The binder covers a largely helical face of an ArpU family transcriptional regulator from Bacillus. Hydrophobic side chains line the middle of this surface, with a charged helix on one side and an exposed loop and further polar residues on the other.

Target sequence: MKGDDKNHEIRFKQIERTLKYALDNDQRQIIELKYFGSEKVKDSYVYNELMIRRDSFYENKKIAIRLIATALGII

The starting design, a 73-residue minibinder: MSLAEELIREMAEAIKNGDRKRYSRAYRQFSKAVSGSSEYPYRYAYYYITFDYLALRTFGKTADEEEEEEEEQ

Folding the sequences together gives this model.
């Protein structure tokens, strides 16, 4: 689907830009590990792997997701 | 229409209706359907991030948060 491919490319580039320019290091690591592997992974896997306290992880995940949603024009 | 596309529509409908259990089931099925796809993350990270945002806005937690909370009980 040709139009679908162009939309995915635009979306992916906007997510990459947000990771690079808007997120801090913890936020970037959370998004990359949770969503950017070969599959989406559990939250507990991510905060244990990054050695981030659970409360800090959820605060930063929420902030990061909101920043990405803003960049994508969802908000 | 592919299974992944059907599940995206089901997740969207569940969000629209505020149906948390229907949403969580569809999300889990979607995860299985797209796991290991050669188009991951290029195509599917967008949907996970979008729906995790919508779930936070609609239900106060993502589907993963709900599942992991239930596993702890």
């Amino acid at each position: 689907m040709k139009g679908d491919d162009k939309n995915h490319e635009i979306r992916f580039k906007q997510i990459e830009r947000t990771l690079k320019y808007a997120l801090d290091n913890d936020q970037r690591q959370i998004i990359e590990l949770k969503y950017f592997g070969s599959e989406k992974v559990k939250d507990s896997y991510v905060y244990n792997e990054l050695m981030i306290r659970r409360d800090s992880f959820y605060e930063n995940k929420k902030i990061a997701i909101r920043l990405i949603a803003t960049a994508l024009g969802i908000i | 229409m592919s299974l992944a596309e059907e599940l995206i529509r089901e997740m969207a409908e569940a969000i629209k209706n505020g149906d948390r259990k229907r949403y969580s089931r569809a999300y889990r099925q979607f995860s299985k359907a797209v796991s290991g796809s050669s188009e991951y993350p290029y195509r599917y990270a967008y949907y996970y991030i979008t729906f995790d945002y919508l779930a936070l806005r609609t239900f106060g937690k993502t589907a993963d948060e709900e599942e992991e909370e239930e596993e702890e009980q």

All structures and binding outcomes described here are computed, not measured. The binder lays its tyrosine-rich third helix along the hydrophobic surface, the loop before that helix meets the target's loop, and the acidic fourth helix faces several target lysines and an arginine. Swaps are always in the binder, and each variant is compared with the current lead, initially the starting design.

Tyr42Trp + Ile49Tyr comes out far behind in the prediction. On the third helix, Trp42 keeps the target's His8 and Phe12 but trades Glu9 for Asp5. Tyr49 retains the isoleucine's partners, target Ile15, Tyr35 and Ile68, and adds Ile31. Nearby hydrophobic contacts disappear, so a large polar ring may crowd this site, though either swap could be responsible.

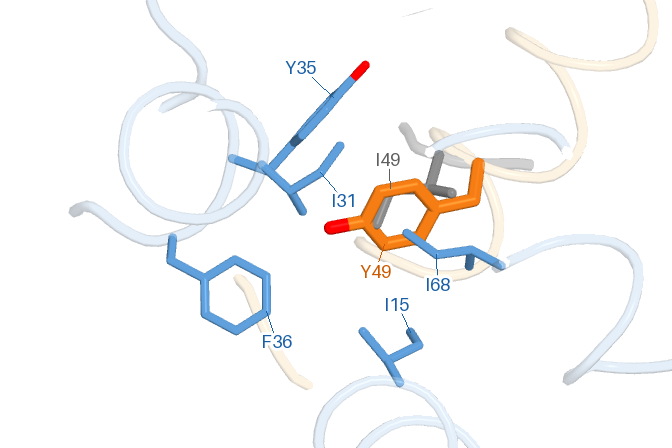
Ile49Tyr among target Ile15, Ile31, Tyr35, Phe36 and Ile68, with the old side chain gray, the new one orange and target residues blue. Here and below, any dashes link polar atoms that lie close in one sampled model; the text counts only contacts that most of the models share.

Arg43Ile is about level by the score. This third-helix arginine forms a salt bridge with target Asp5 and a hydrogen bond with target His8, whereas isoleucine only rests against the histidine. Those polar bonds appear dispensable.

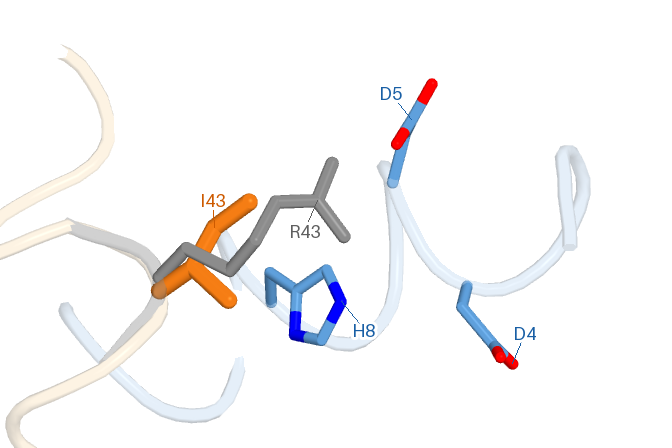
Arg43Ile near target Asp4, Asp5 and His8.

Tyr47Ala leaves the prediction essentially unchanged. The binder's ring lies against target His8, and alanine makes no lasting contact, which suggests that this edge of the third helix contributes little.

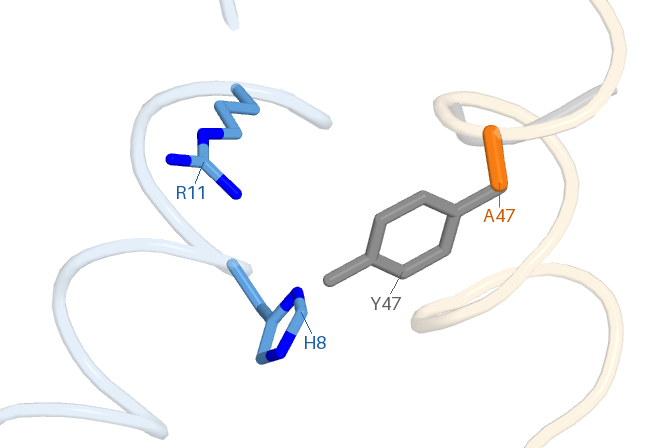
Tyr47Ala beside target His8 and Arg11.

Tyr27Arg + Tyr53Phe is far inferior by the score. Tyr27, on the second helix, leans on target Lys40; arginine loses that contact, and the binder's Tyr40 and Tyr48 also release the lysine. Phe53 keeps target Ile65, Ala69, Ile74 and Ile75 and adds Arg66. The loss of aromatic cover around the lysine is a plausible cause, but the missing hydroxyl at 53 cannot be excluded.

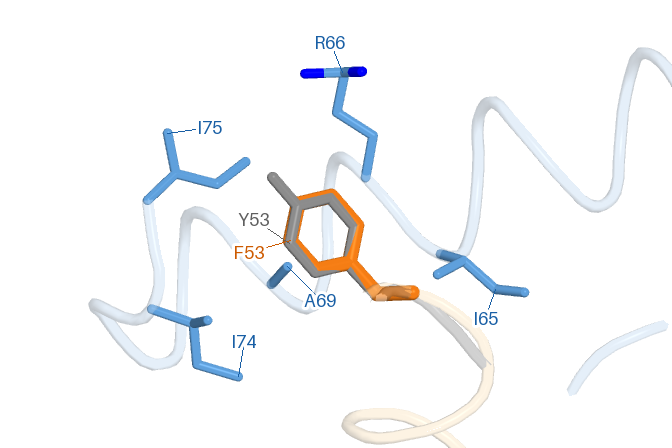
Tyr53Phe with target Ile65, Arg66, Ala69, Ile74 and Ile75.

With Tyr46Phe, the design comes out neither ahead nor behind. Both rings sit against target Arg11 and Leu72, so the hydroxyl seems unnecessary at this third-helix position.

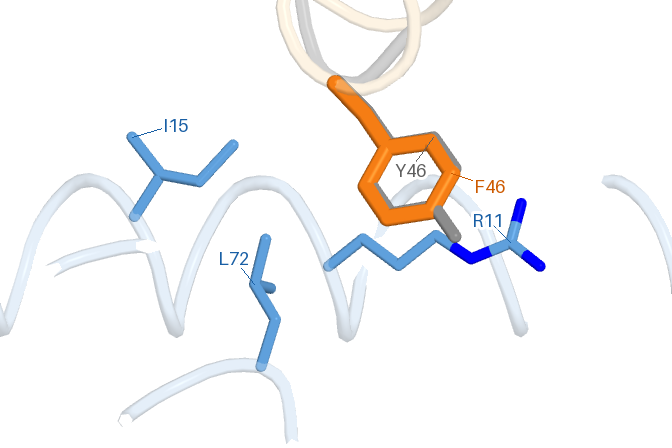
Tyr46Phe beside target Arg11, Ile15 and Leu72.

Leu56Phe + Glu71Trp comes out behind in the prediction. Leu56, late in the third helix, touches target Lys62 and Ile65, while phenylalanine keeps only the lysine. On the fourth helix, Trp71 gives up a salt bridge to target Lys42 and finds no stable partner. Neither larger side chain replaces what it removes.

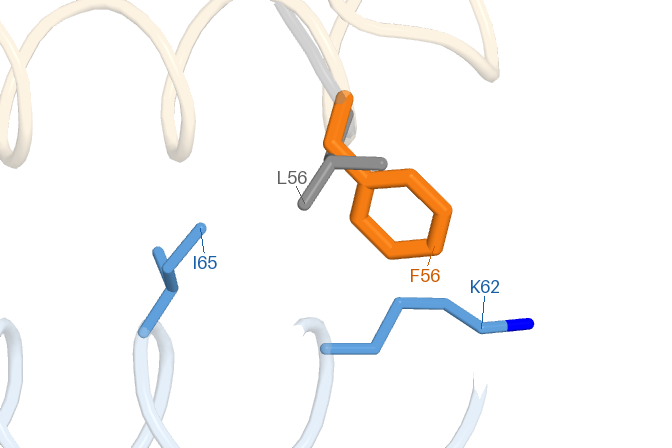
Leu56Phe next to target Lys62 and Ile65.

By the score, Tyr42Leu + Glu68Ile is inferior. Leu42 holds target Phe12 but no longer reaches His8 or Glu9. Ile68, on the fourth helix, stays against target Asp43 and Ser44 without the glutamate's hydrogen bonds to them. Both swaps put a nonpolar group in partly polar surroundings, and their effects cannot be separated.

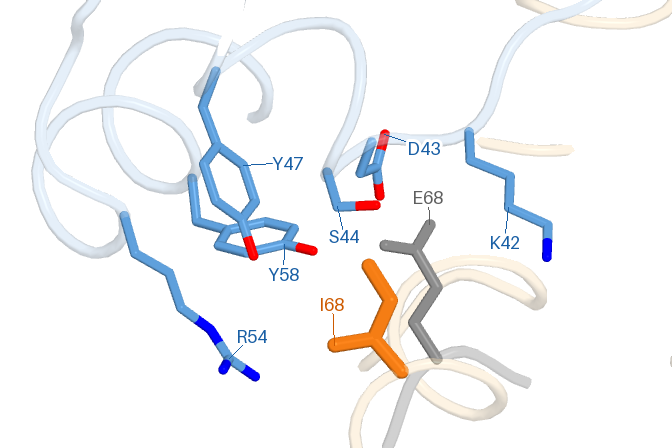
Glu68Ile among target Lys42, Asp43, Ser44, Tyr47, Arg54 and Tyr58.

Tyr40Lys + Tyr42Phe also falls behind in the prediction. The binder's Tyr40 lies along the target's loop from Gly37 to Lys40 and hydrogen-bonds to the backbone of target Tyr35 and Lys40. Its replacement leaves that loop and only grazes target Asp5. Phe42 keeps target His8 and Phe12, so the larger disruption, and the likelier cause, is at 40.

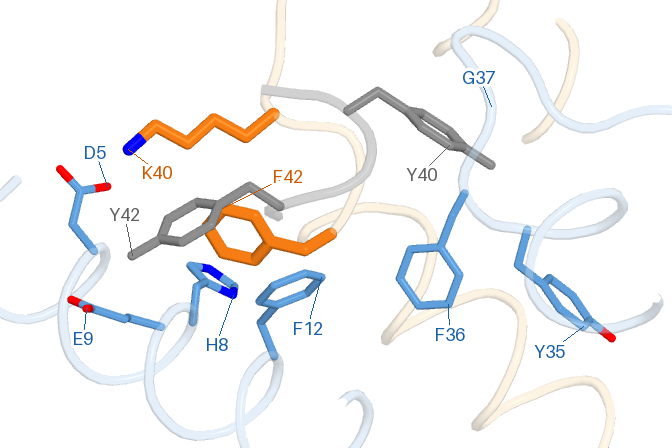
Tyr40Lys + Tyr42Phe with target Asp5, His8, Glu9, Phe12, Tyr35, Phe36 and Gly37.

Tyr46Met + Glu65Leu is inferior by a wide margin in the score. Met46 stays on target Arg11 but exchanges Leu72 for Ile15, which the binder's Ile49 stops touching. On the fourth helix, Leu65 keeps target Tyr58 and removes a like-charge encounter with Asp43, yet forfeits the salt bridge to Lys61. The lost ring, the lost charge or both may matter.

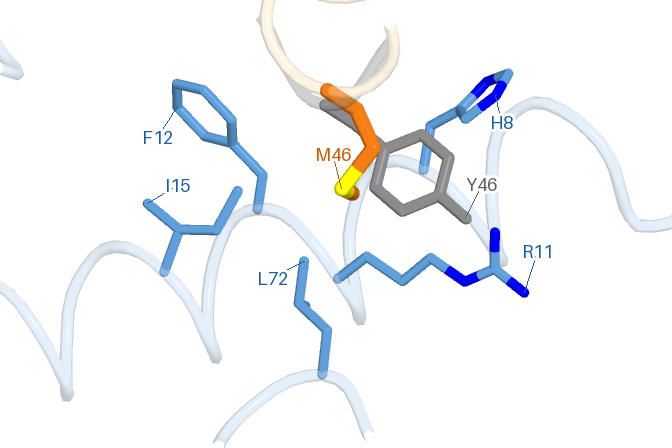
Tyr46Met among target His8, Arg11, Phe12, Ile15 and Leu72.

Ser35Arg makes no appreciable difference to the score. The loop serine hydrogen-bonds to target Glu39, and arginine lies against that residue instead. Despite their opposite charges, no salt bridge appears.

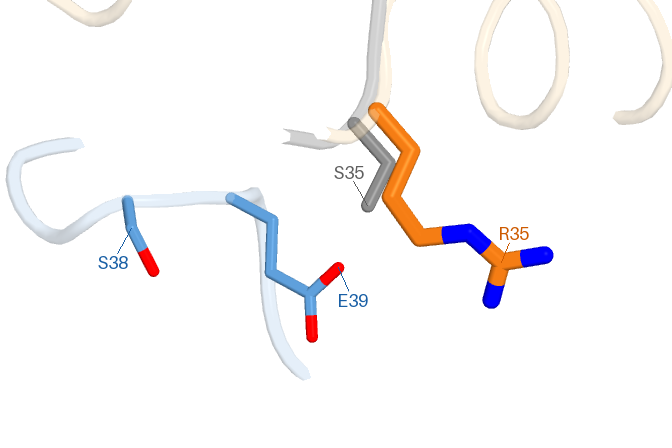
Ser35Arg beside target Ser38 and Glu39.

Glu68Gln comes out even with the current lead in the prediction. The neutral amide leaves target Lys42, Asp43 and Ser44 and hydrogen-bonds to target Tyr47 and Tyr58. This position apparently needs neither its charge nor one fixed set of partners.

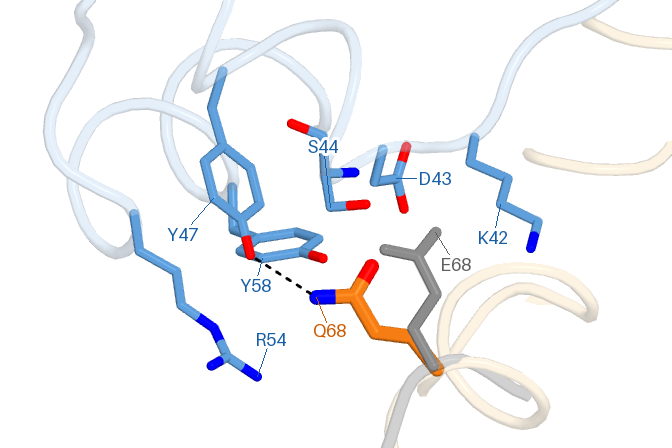
Glu68Gln with target Lys42, Asp43, Ser44, Tyr47, Arg54 and Tyr58.

The prediction puts Ile49Val + Glu65Ser far behind. Valine keeps target Tyr35 and Ile68 but falls short of Ile15, while serine loses the bridge to target Lys61 and only brushes Asp43 and Tyr58. Shortening may be costly at either site.

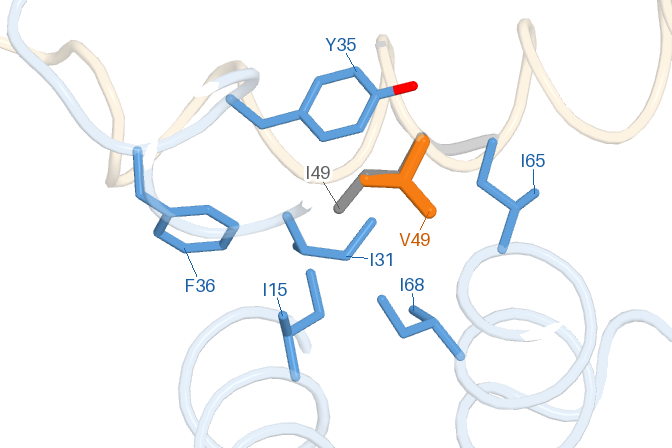
Ile49Val among target Ile15, Ile31, Tyr35, Phe36, Ile65 and Ile68.

Thr62Leu + Glu65Asp is likewise far inferior by the score. In the loop before the fourth helix, Leu62 rests on target Lys61, which threonine scarcely reaches. Asp65 remains near the negative target Asp43 but loses Lys61 and Tyr58. It thus keeps the repulsion without the attractions, suggesting that reach matters here, although the leucine may share the blame.

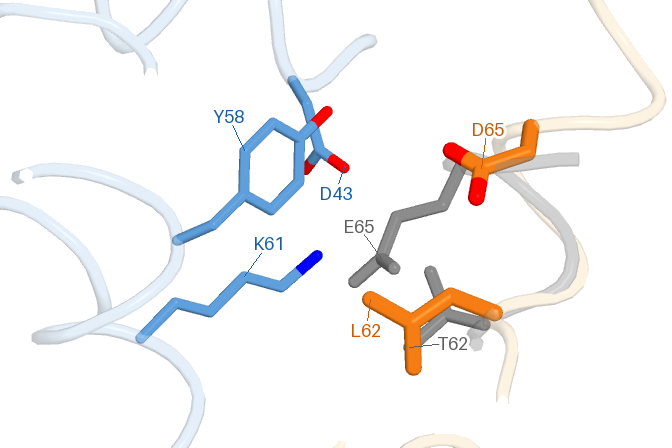
Thr62Leu + Glu65Asp near target Asp43, Tyr58 and Lys61.

Tyr40Ser + Asp52Trp comes out far behind, and the prediction yields no reliable placement of the binder, so new contacts cannot be read. Serine removes the ring that follows the target's loop. Tryptophan replaces a small third-helix residue that touches and hydrogen-bonds to target Tyr35. Either change could unseat the binder.

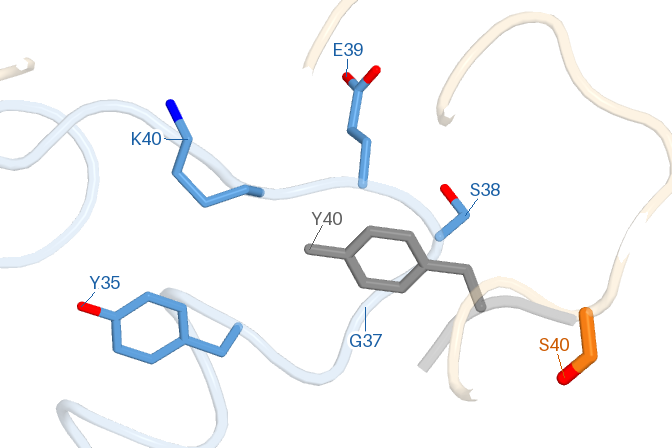
Tyr40Ser, with the variant laid onto the earlier design's pose, beside target Tyr35, Gly37, Ser38, Glu39 and Lys40.

Tyr42Arg is superior by the score and becomes the current lead. Arginine keeps target Phe12 but drops the tyrosine's contacts with His8 and Glu9, and the binder's Tyr40 loses part of its hold on the loop. These contacts do not explain the gain. A positive charge near target Asp5 and Glu9 might help, though this model shows no salt bridge from Arg42.

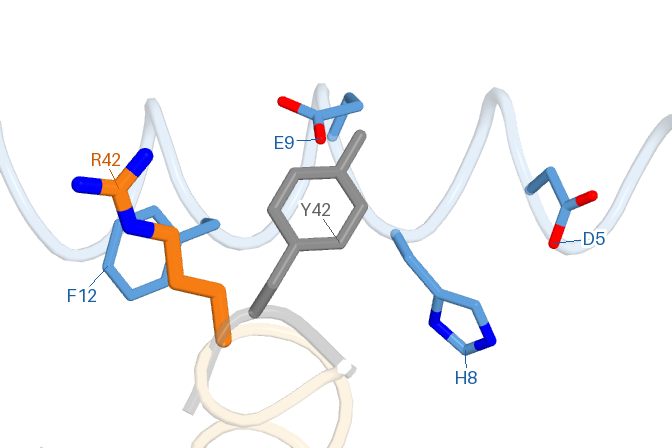
Tyr42Arg with target Asp5, His8, Glu9 and Phe12.

Pro41Arg, added to that lead, comes out behind in the prediction. In the lead's model, this proline at the start of the third helix only skims target Gly37 and Ser38. Arginine hydrogen-bonds to the backbone of target Lys34 and Gly37 and lies along the loop, but the binder's Ser35 loses target Glu39 and its Glu65 loses target Lys61. Proline's rigidity may be worth more than the added contacts.

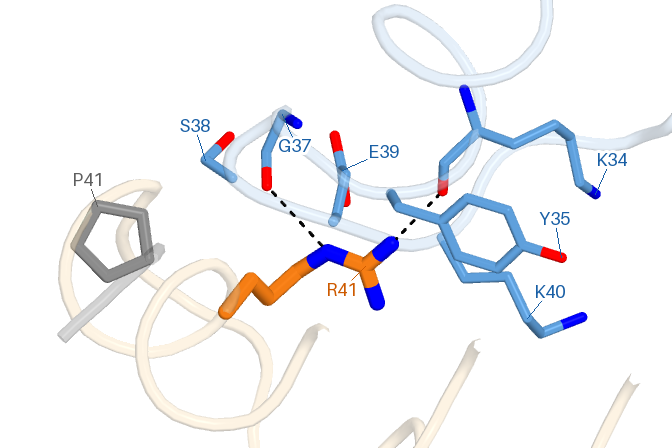
Pro41Arg beside target Lys34, Tyr35, Gly37, Ser38, Glu39 and Lys40.

Arg43Glu + Tyr48Ser is greatly inferior by the score. Glu43 still touches target His8 but loses the hydrogen bond to it and the bridge to Asp5. On the same helix, Ser48 keeps target Tyr35 but releases Lys40, as does the binder's Tyr27. Since isoleucine is tolerated at 43, the lost bridge alone is an unlikely explanation; charge reversal or the missing ring is more plausible.

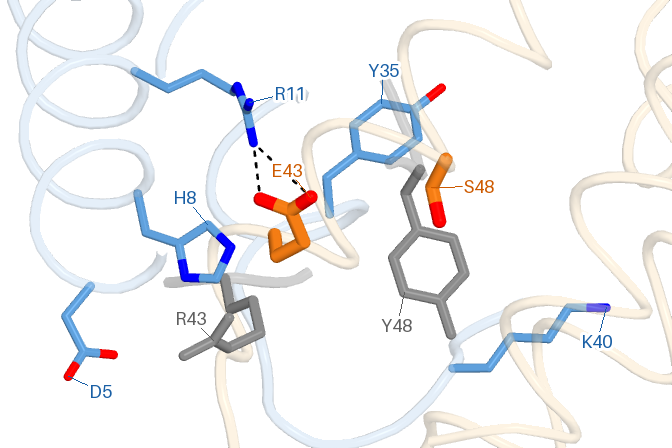
Arg43Glu + Tyr48Ser with target Asp5, His8, Arg11, Tyr35 and Lys40.

Thr62Asp + Glu72Leu comes out ahead in the prediction, and both swaps join Arg42 in the current lead. Asp62 takes over the salt bridge to target Lys61 from the binder's Glu65, along with its proximity to target Asp43. Near the binder's C-terminus, Leu72 replaces a salt bridge to target Arg54 with nonpolar contact against it. The binder's Tyr40 also regains its hold on the loop. Neither swap can be credited alone.

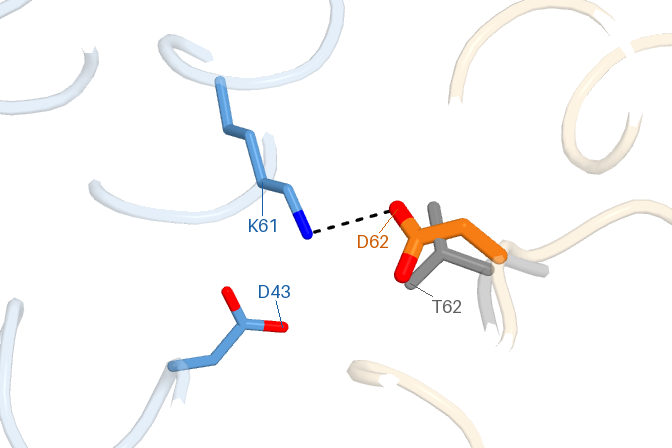
Thr62Asp near target Asp43 and Lys61.

The best design overall is therefore Tyr42Arg + Thr62Asp + Glu72Leu, which is superior to the start by the score and has a confidently predicted interface.

Final sequence: MSLAEELIREMAEAIKNGDRKRYSRAYRQFSKAVSGSSEYPRRYAYYYITFDYLALRTFGKDADEEEEEEELQ

In this model, the binder's Arg42 does form a salt bridge with target Glu9, its Glu65 pairs with target Lys62, and its Glu68 pairs with target Arg54.

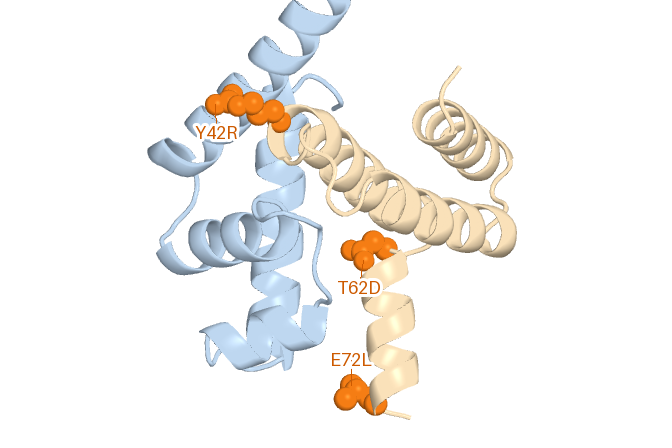
The final complex, with the target pale blue, the binder pale orange and the side chains that differ from the start as orange spheres.

The predictions favor a binder that covers the target's hydrophobic middle closely and wraps its loop with aromatic rings. That points to keeping Ile49 against target Ile15, Tyr35 and Ile68, Tyr53 over target Ile65, Ala69, Ile74 and Ile75, and Leu56 beside them. Asp52 supplies a small hydrogen-bonding partner for target Tyr35, and either tyrosine or phenylalanine serves at 46. Binder Tyr27, Tyr40 and Tyr48 surround target Lys40, with Pro41 starting the adjacent helix. Most of these preferences come from paired swaps and remain provisional.

At the rim, the predictions favor arginine at 42, the only gain isolated by a single swap, and an acid within reach of target Lys61, best supplied by Asp62 in a design that also carries Glu65 and Leu72. Positions 35, 43, 47 and 68 each tolerate the single swap tried. They disfavor replacing Pro41 with arginine, and variants that strip the rings from the target's loop, resize Ile49, shorten or neutralize Glu65, reverse the charge at 43, or put bulky aromatics at 52, 56 or 71.